The target was an integron cassette protein from Vibrionaceae.

Target sequence: MAKHKKYDMLLAKADNMDLVILLKYQSNYTWSKSPNAYPPNNDYTIGFLCLPKHEEACLGALNGTKIQIREGEGDWVEVELDSKWKKTEWYMSEHFDSRTVN

Starting nanobody sequence: EVQLVESGGGLVQPGGSLRLSCAASGRTFSDYIMAWFRQAPGQEREFVAGINGDGSIKLYADSVRGRFTNSRDNSKNTLYLQMNSLRAEDTAVYYCAADSDEDGPIGLKPRDYDYWGQGTLVTVSS

The two are predicted to dock like this:
Amino acid sequence: MAKHKKYDMLLAKADNMDLVILLKYQSNYTWSKSPNAYPPNNDYTIGFLCLPKHEEACLGALNGTKIQIREGEGDWVEVELDSKWKKTEWYMSEHFDSRTVN
Amino acid sequence: EVQLVESGGGLVQPGGSLRLSCAASGRTFSDYIMAWFRQAPGQEREFVAGINGDGSIKLYADSVRGRFTNSRDNSKNTLYLQMNSLRAEDTAVYYCAADSDEDGPIGLKPRDYDYWGQGTLVTVSS
């Protein structure tokens, strides 16, 4: 069976169409926001999804900017984020706030 | 069930470095969210650093930012904390903790963690 190259992201996007799609070409260093409605079915890009409120922080972190998150009214903590997307992480949750630092 | 054993604590001068290890035994280590907490005398346990199962997310308390690096080696079932530029206020018992809830973000509070090691003492003194 040939699944969509970004199957798990496709399912998440279909479940929440407000999710932001971030993409990077395999041959490139820079992540950018995609205007597409769905993650592309290819293996020459890497995808990353997040809630709109986390777009700036996720894009910043993926491009090397330092970021912080907090849960509710808690203290801000520094985050190191790599490009491996997971549906269950903070950037998929309304219970976190995020911000860029510097 | 998992058992956690910390090692690597000791006496170090200000500005020095230590590397703590946490050896885990039991079920698959890569399923656990792991964290380091510390407790100074008369204080509550304080979050220091956290890492998710595959290491794709790492969190650091602001007080250790830029000085401490946590990492994990899932092939050795071991969590590490590299502590550089140590200061007197880093003196504490350091605890390794594991959260068996594979789904969810890294917890920032002691109550989010199911399993705890015995702790290893780090003393930073001239």

Every structure and outcome here reflects a computational model's view of the interface, and none was measured in a laboratory.

The first step made two substitutions in the binder's CDR3. As long as G104→R and L108→S were included, the binder was predicted to fall far short of the starting design, which remained the baseline. G104 had only grazed target T88, while L108 had rested against target V77. The variant could not be placed reliably. Trading a hydrophobic contact for a small polar serine was a plausible cause, though the arginine could also have contributed.

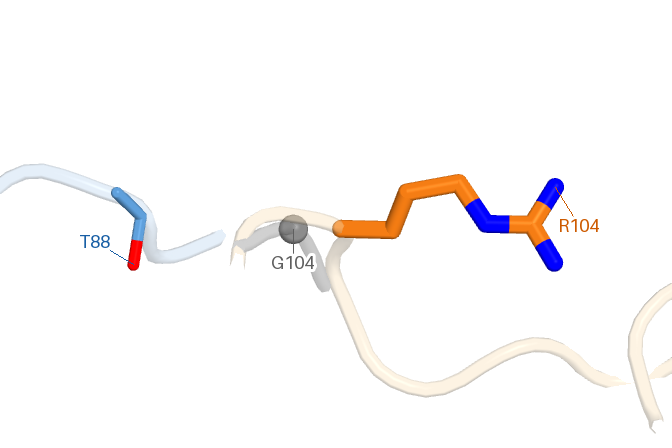
G104→R near target T88, overlaid on the earlier pose, with the old side chain gray, the new one orange and target residues blue. Throughout, dashed lines are the polar contacts of just the one model drawn; some don't hold up in repeat predictions, and the text doesn't count them.

If S56→G in CDR2 and L108→V in CDR3 were made, the model suggested, binding would be severely compromised. Binder S56 had hydrogen-bonded to target D82 backbone to backbone, which glycine can also do. No dependable pose emerged, but this cast more suspicion on valine, perhaps too short to reach target V77.

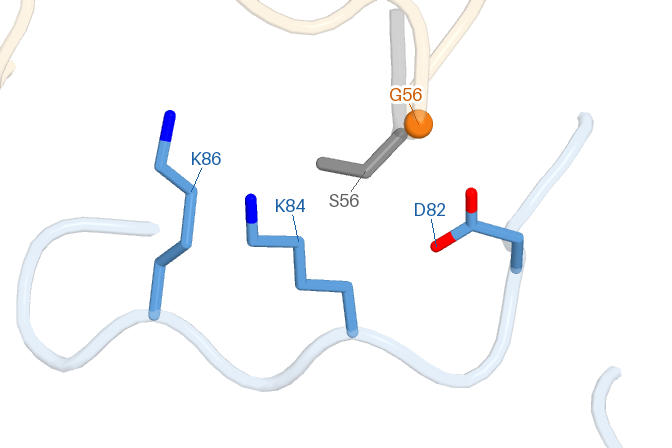
S56→G on the earlier pose, beside target D82, K84 and K86.

Under D54→W and L59→E, both in CDR2, the predicted interface became far weaker. Binder D54 had formed a salt bridge with target K84, and L59 had nestled against target I69, V77 and V79. Removing a charge pair or pushing a carboxylate into that hydrophobic patch could each explain why the model found no convincing arrangement.

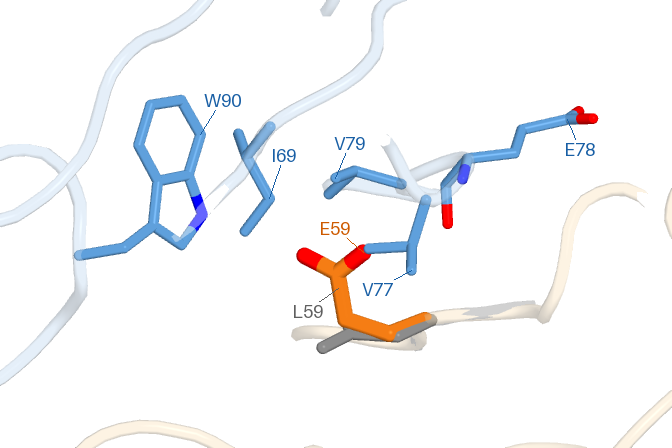
L59→E on the earlier pose, with target I69, V77, E78, V79 and W90.

With G53→E and S56→G included in CDR2, the binder was predicted to outbind the baseline by a wide margin. Binder G53 had lacked a stable partner, whereas E53 formed a salt bridge with target K86. G56 kept the backbone bond to target D82, although binder D54 now sat near that same acid. The new charge pair was the likeliest source of the gain, but it was not tested alone. Both substitutions were carried forward.

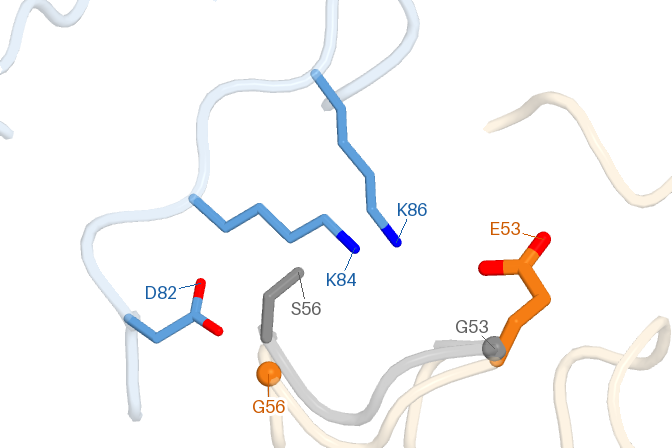
G53→E and S56→G with target D82, K84 and K86.

Were E53→N in CDR2 and G104→Y in CDR3 made, binding would be expected to suffer. Binder N53 still reached target K86, but through a hydrogen bond in place of the salt bridge, and Y104 merely brushed target T88, as glycine had. Binder K58 also stopped packing against target E80, while D54 was no longer close to target D82. The result suggested that the charge at position 53 mattered, and the baseline stood.

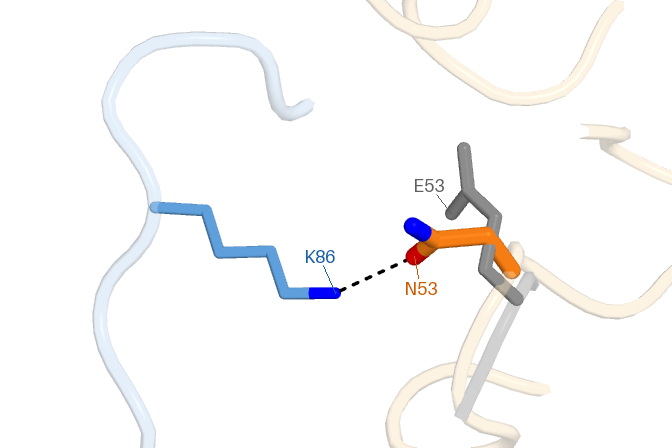
E53→N beside target K86.

Under the CDR3 substitutions D103→W and G104→F, the modelled interface became much weaker. Binder D103 had leaned on target T88, with G104 just touching it. Adjacent aromatic rings may have been too bulky beside this target loop, though there was no trustworthy pose to confirm it.

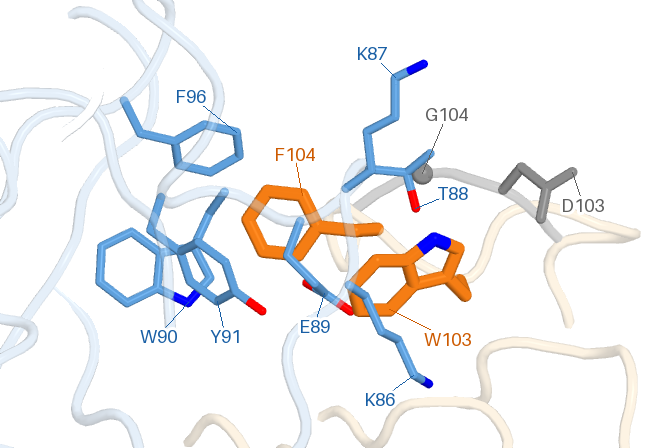
D103→W and G104→F on the earlier pose, facing target K86 through Y91 and F96.

As long as it carried G56→R and L59→I in CDR2, the binder was predicted to underperform the baseline badly. Its placement became uncertain. Arginine might have disturbed the backbone bond from binder position 56 to target D82, or isoleucine, which branches closer to the backbone than leucine, might have fitted target I69, V77 and V79 poorly.

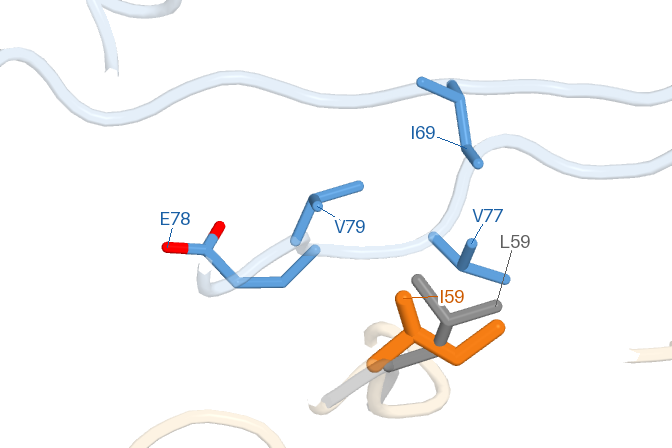
L59→I on the earlier pose, against target I69, V77, E78 and V79.

If G104→H alone were made in CDR3, predicted binding would be essentially untouched. Histidine skimmed target T88 just as glycine had. The position could evidently accept a larger side chain without profiting from it, and the substitution was not kept.

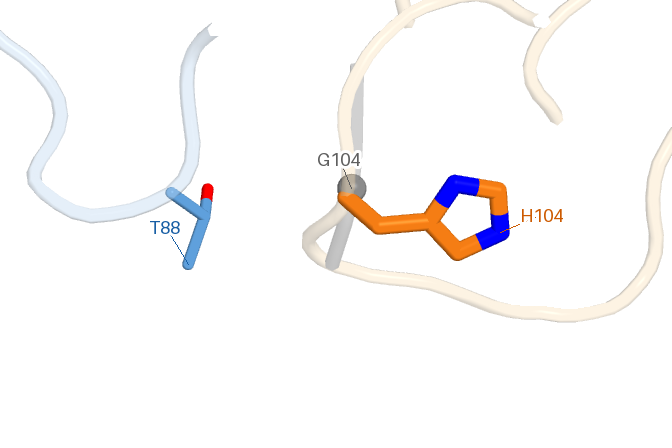
G104→H next to target T88.

Under K58→N in CDR2, the computed interface became far weaker. Binder K58 had both packed against target E80 and shared a backbone hydrogen bond with it, and the variant had no reliable pose. Since asparagine offers the same backbone groups, this single substitution implicated the side chain: lysine's length and positive charge probably suited the acidic target strand.

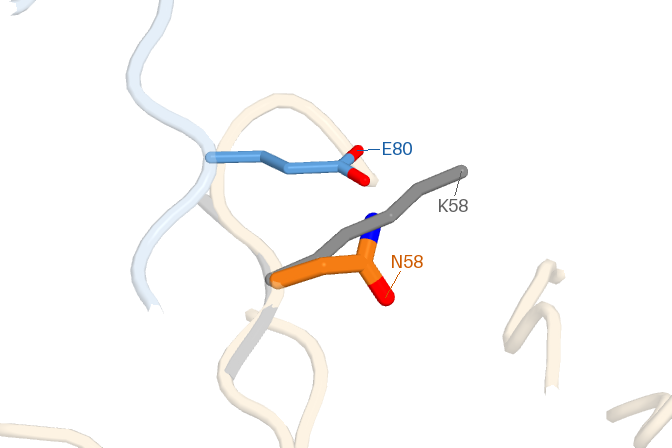
K58→N on the earlier pose, beside target E80.

With K58→R and L59→F included in CDR2, the binder was expected to trail far behind the baseline. The model could not settle on a placement. Arginine preserved the charge near target E80, and phenylalanine the hydrophobicity facing target I69, V77 and V79, so shape seemed to matter at one or both positions.

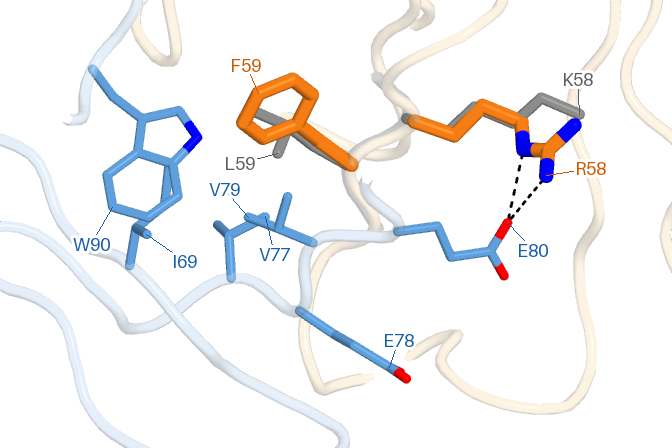
K58→R and L59→F with target I69, V77 through E80, and W90.

If D103→Y and P105→Y were made in CDR3, modelled binding would be greatly compromised. Binder D103 had lain against target T88, and P105 against the rings of target W90 and F96. Proline both stiffens a loop and fits well on aromatic faces, so its loss might explain the absence of a credible pose, although the two tyrosines' effects could not be separated.

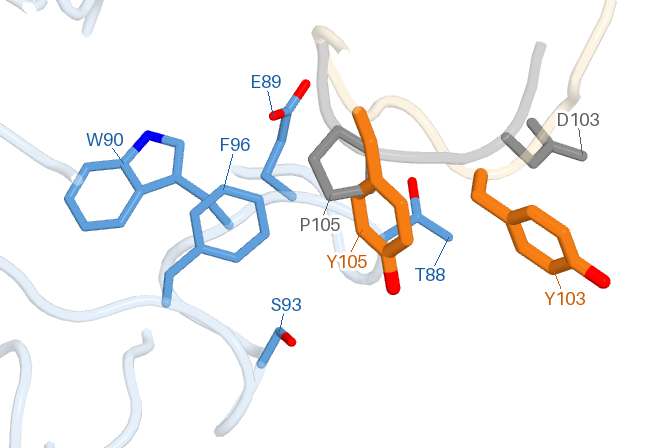
D103→Y and P105→Y on the earlier pose, near target T88, E89, W90, S93 and F96.

Under P105→M and L108→I, also in CDR3, the interface was predicted to become much weaker. Both replacements were hydrophobic, yet the binder could not be positioned with any certainty. Flexible methionine may have been a poor stand-in for proline on target W90 and F96, or isoleucine for leucine on target V77.

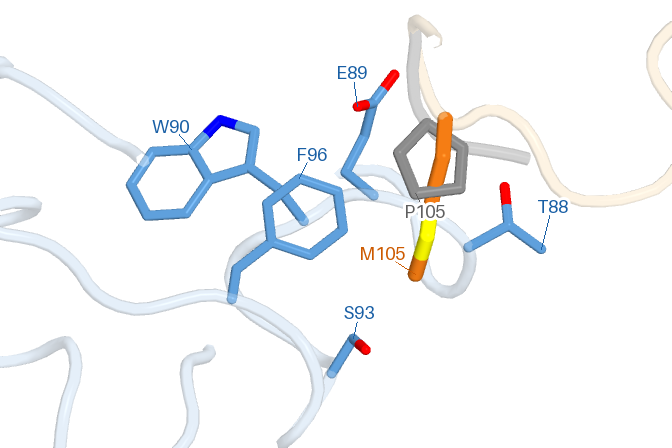
P105→M on the earlier pose, near target T88, E89, W90, S93 and F96.

As long as D101→K was included in CDR3, the binder was predicted to outbind the baseline. Neither residue held a persistent contact with the target, so the contacts did not explain the gain. A longer-range benefit from reversing a negative charge near a largely acidic site was one possibility. K101 joined the baseline.

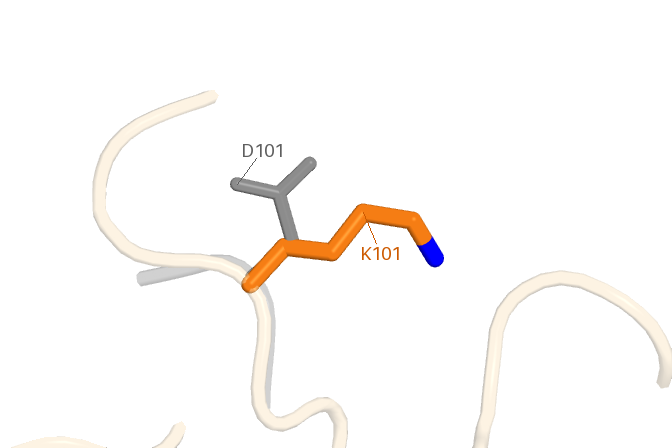
D101→K, with no target residue near enough to draw.

If D114→T were made in CDR3, binding would probably be compromised, according to the model. Neither side chain steadily engaged the target. Elsewhere, binder L108 gained packing against target R70 while binder D103 lost its contact with target T88, hinting at a shifted loop without clearly accounting for the decline. The baseline was unchanged.

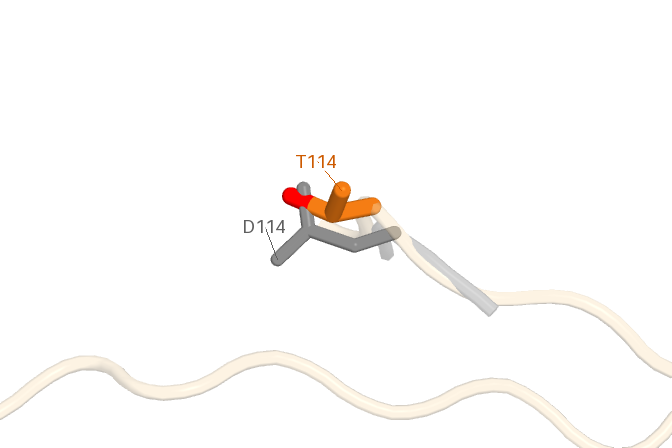
D114→T, with no target residue within drawing range.

Under I57→T in CDR2 and D103→H in CDR3, the predicted interface became stronger. Binder T57 retained isoleucine's packing against target L81 and E89 and added a hydrogen bond to E89. Binder H103 lay against target T88 as aspartate had, while binder K58 lost its packing on target E80. The new bond, the removal of another acid, or both could have helped, and the pair was kept.

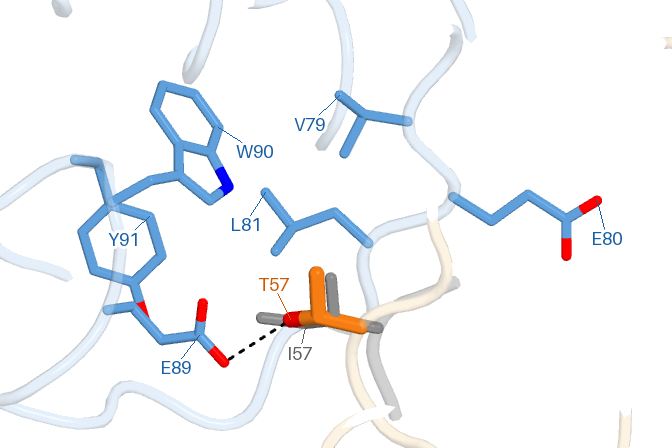
I57→T among target V79, E80, L81, E89, W90 and Y91.

With D112→R and D114→T both included in CDR3, the binder was expected to outbind the baseline. Binder D112 had sat close to the like-charged target E71, whereas R112 and T114 had no lasting target contacts. Binder L108 gained a backbone hydrogen bond to target E71 and packing against R70, and binder E53 now packed against target K86. Binder T57 and H103 gave up their packing on target L81 and T88, respectively. Because D114→T alone had hurt an earlier baseline, relief of repulsion by D112→R was the likelier explanation. Both substitutions were retained.

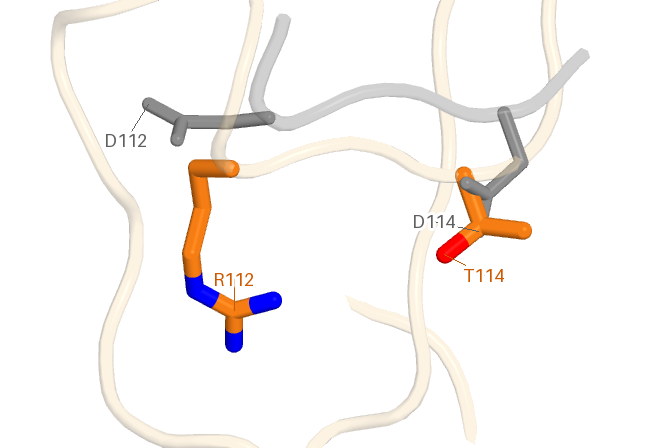
D112→R and D114→T, with no target residue close enough to show.

That step gave the best design, predicted to bind far better than the start. It carried G53→E, S56→G, I57→T, D101→K, D103→H, D112→R and D114→T, and its interface was modelled with confidence.

Final sequence: EVQLVESGGGLVQPGGSLRLSCAASGRTFSDYIMAWFRQAPGQEREFVAGINEDGGTKLYADSVRGRFTNSRDNSKNTLYLQMNSLRAEDTAVYYCAADSKEHGPIGLKPRRYTYWGQGTLVTVSS

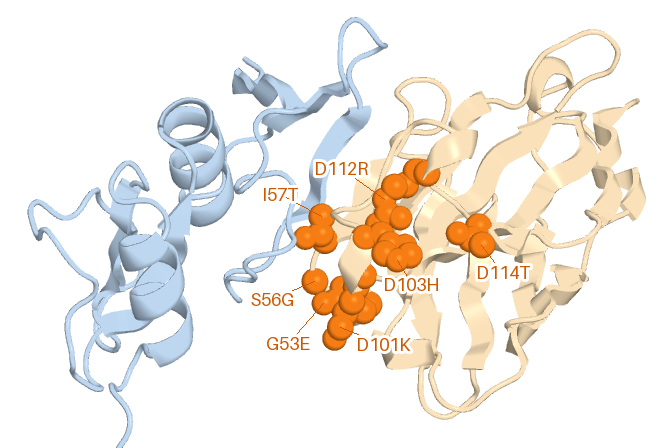
The final complex, with the target pale blue, the binder pale orange and side chains that differ from the start as orange spheres.

Overall, the predictions favored a binder whose G56, K58 and Y60 paired backbone to backbone with target D82, E80 and E78, with lysine itself preferred at 58. They favored binder leucines at 59, on target I69, V77 and V79, and at 108, on target R70, E71 and V77, plus proline at 105 against target W90 and F96. Acids at binder 53 and 54 suited target K86 and K84, and the binder's polar N52 and T57 hydrogen-bonded to target E89. From the framework, F47 met target V77 and R65 formed a salt bridge with target E78.

The predictions also leaned toward fewer acids in CDR3, notably near target E71, although removing binder D114 alone was unfavorable. They argued against paired aromatic substitutions within binder positions 103 to 105, and against replacing L59, P105 or L108 even conservatively, with the caveat that those three were only ever changed alongside another residue.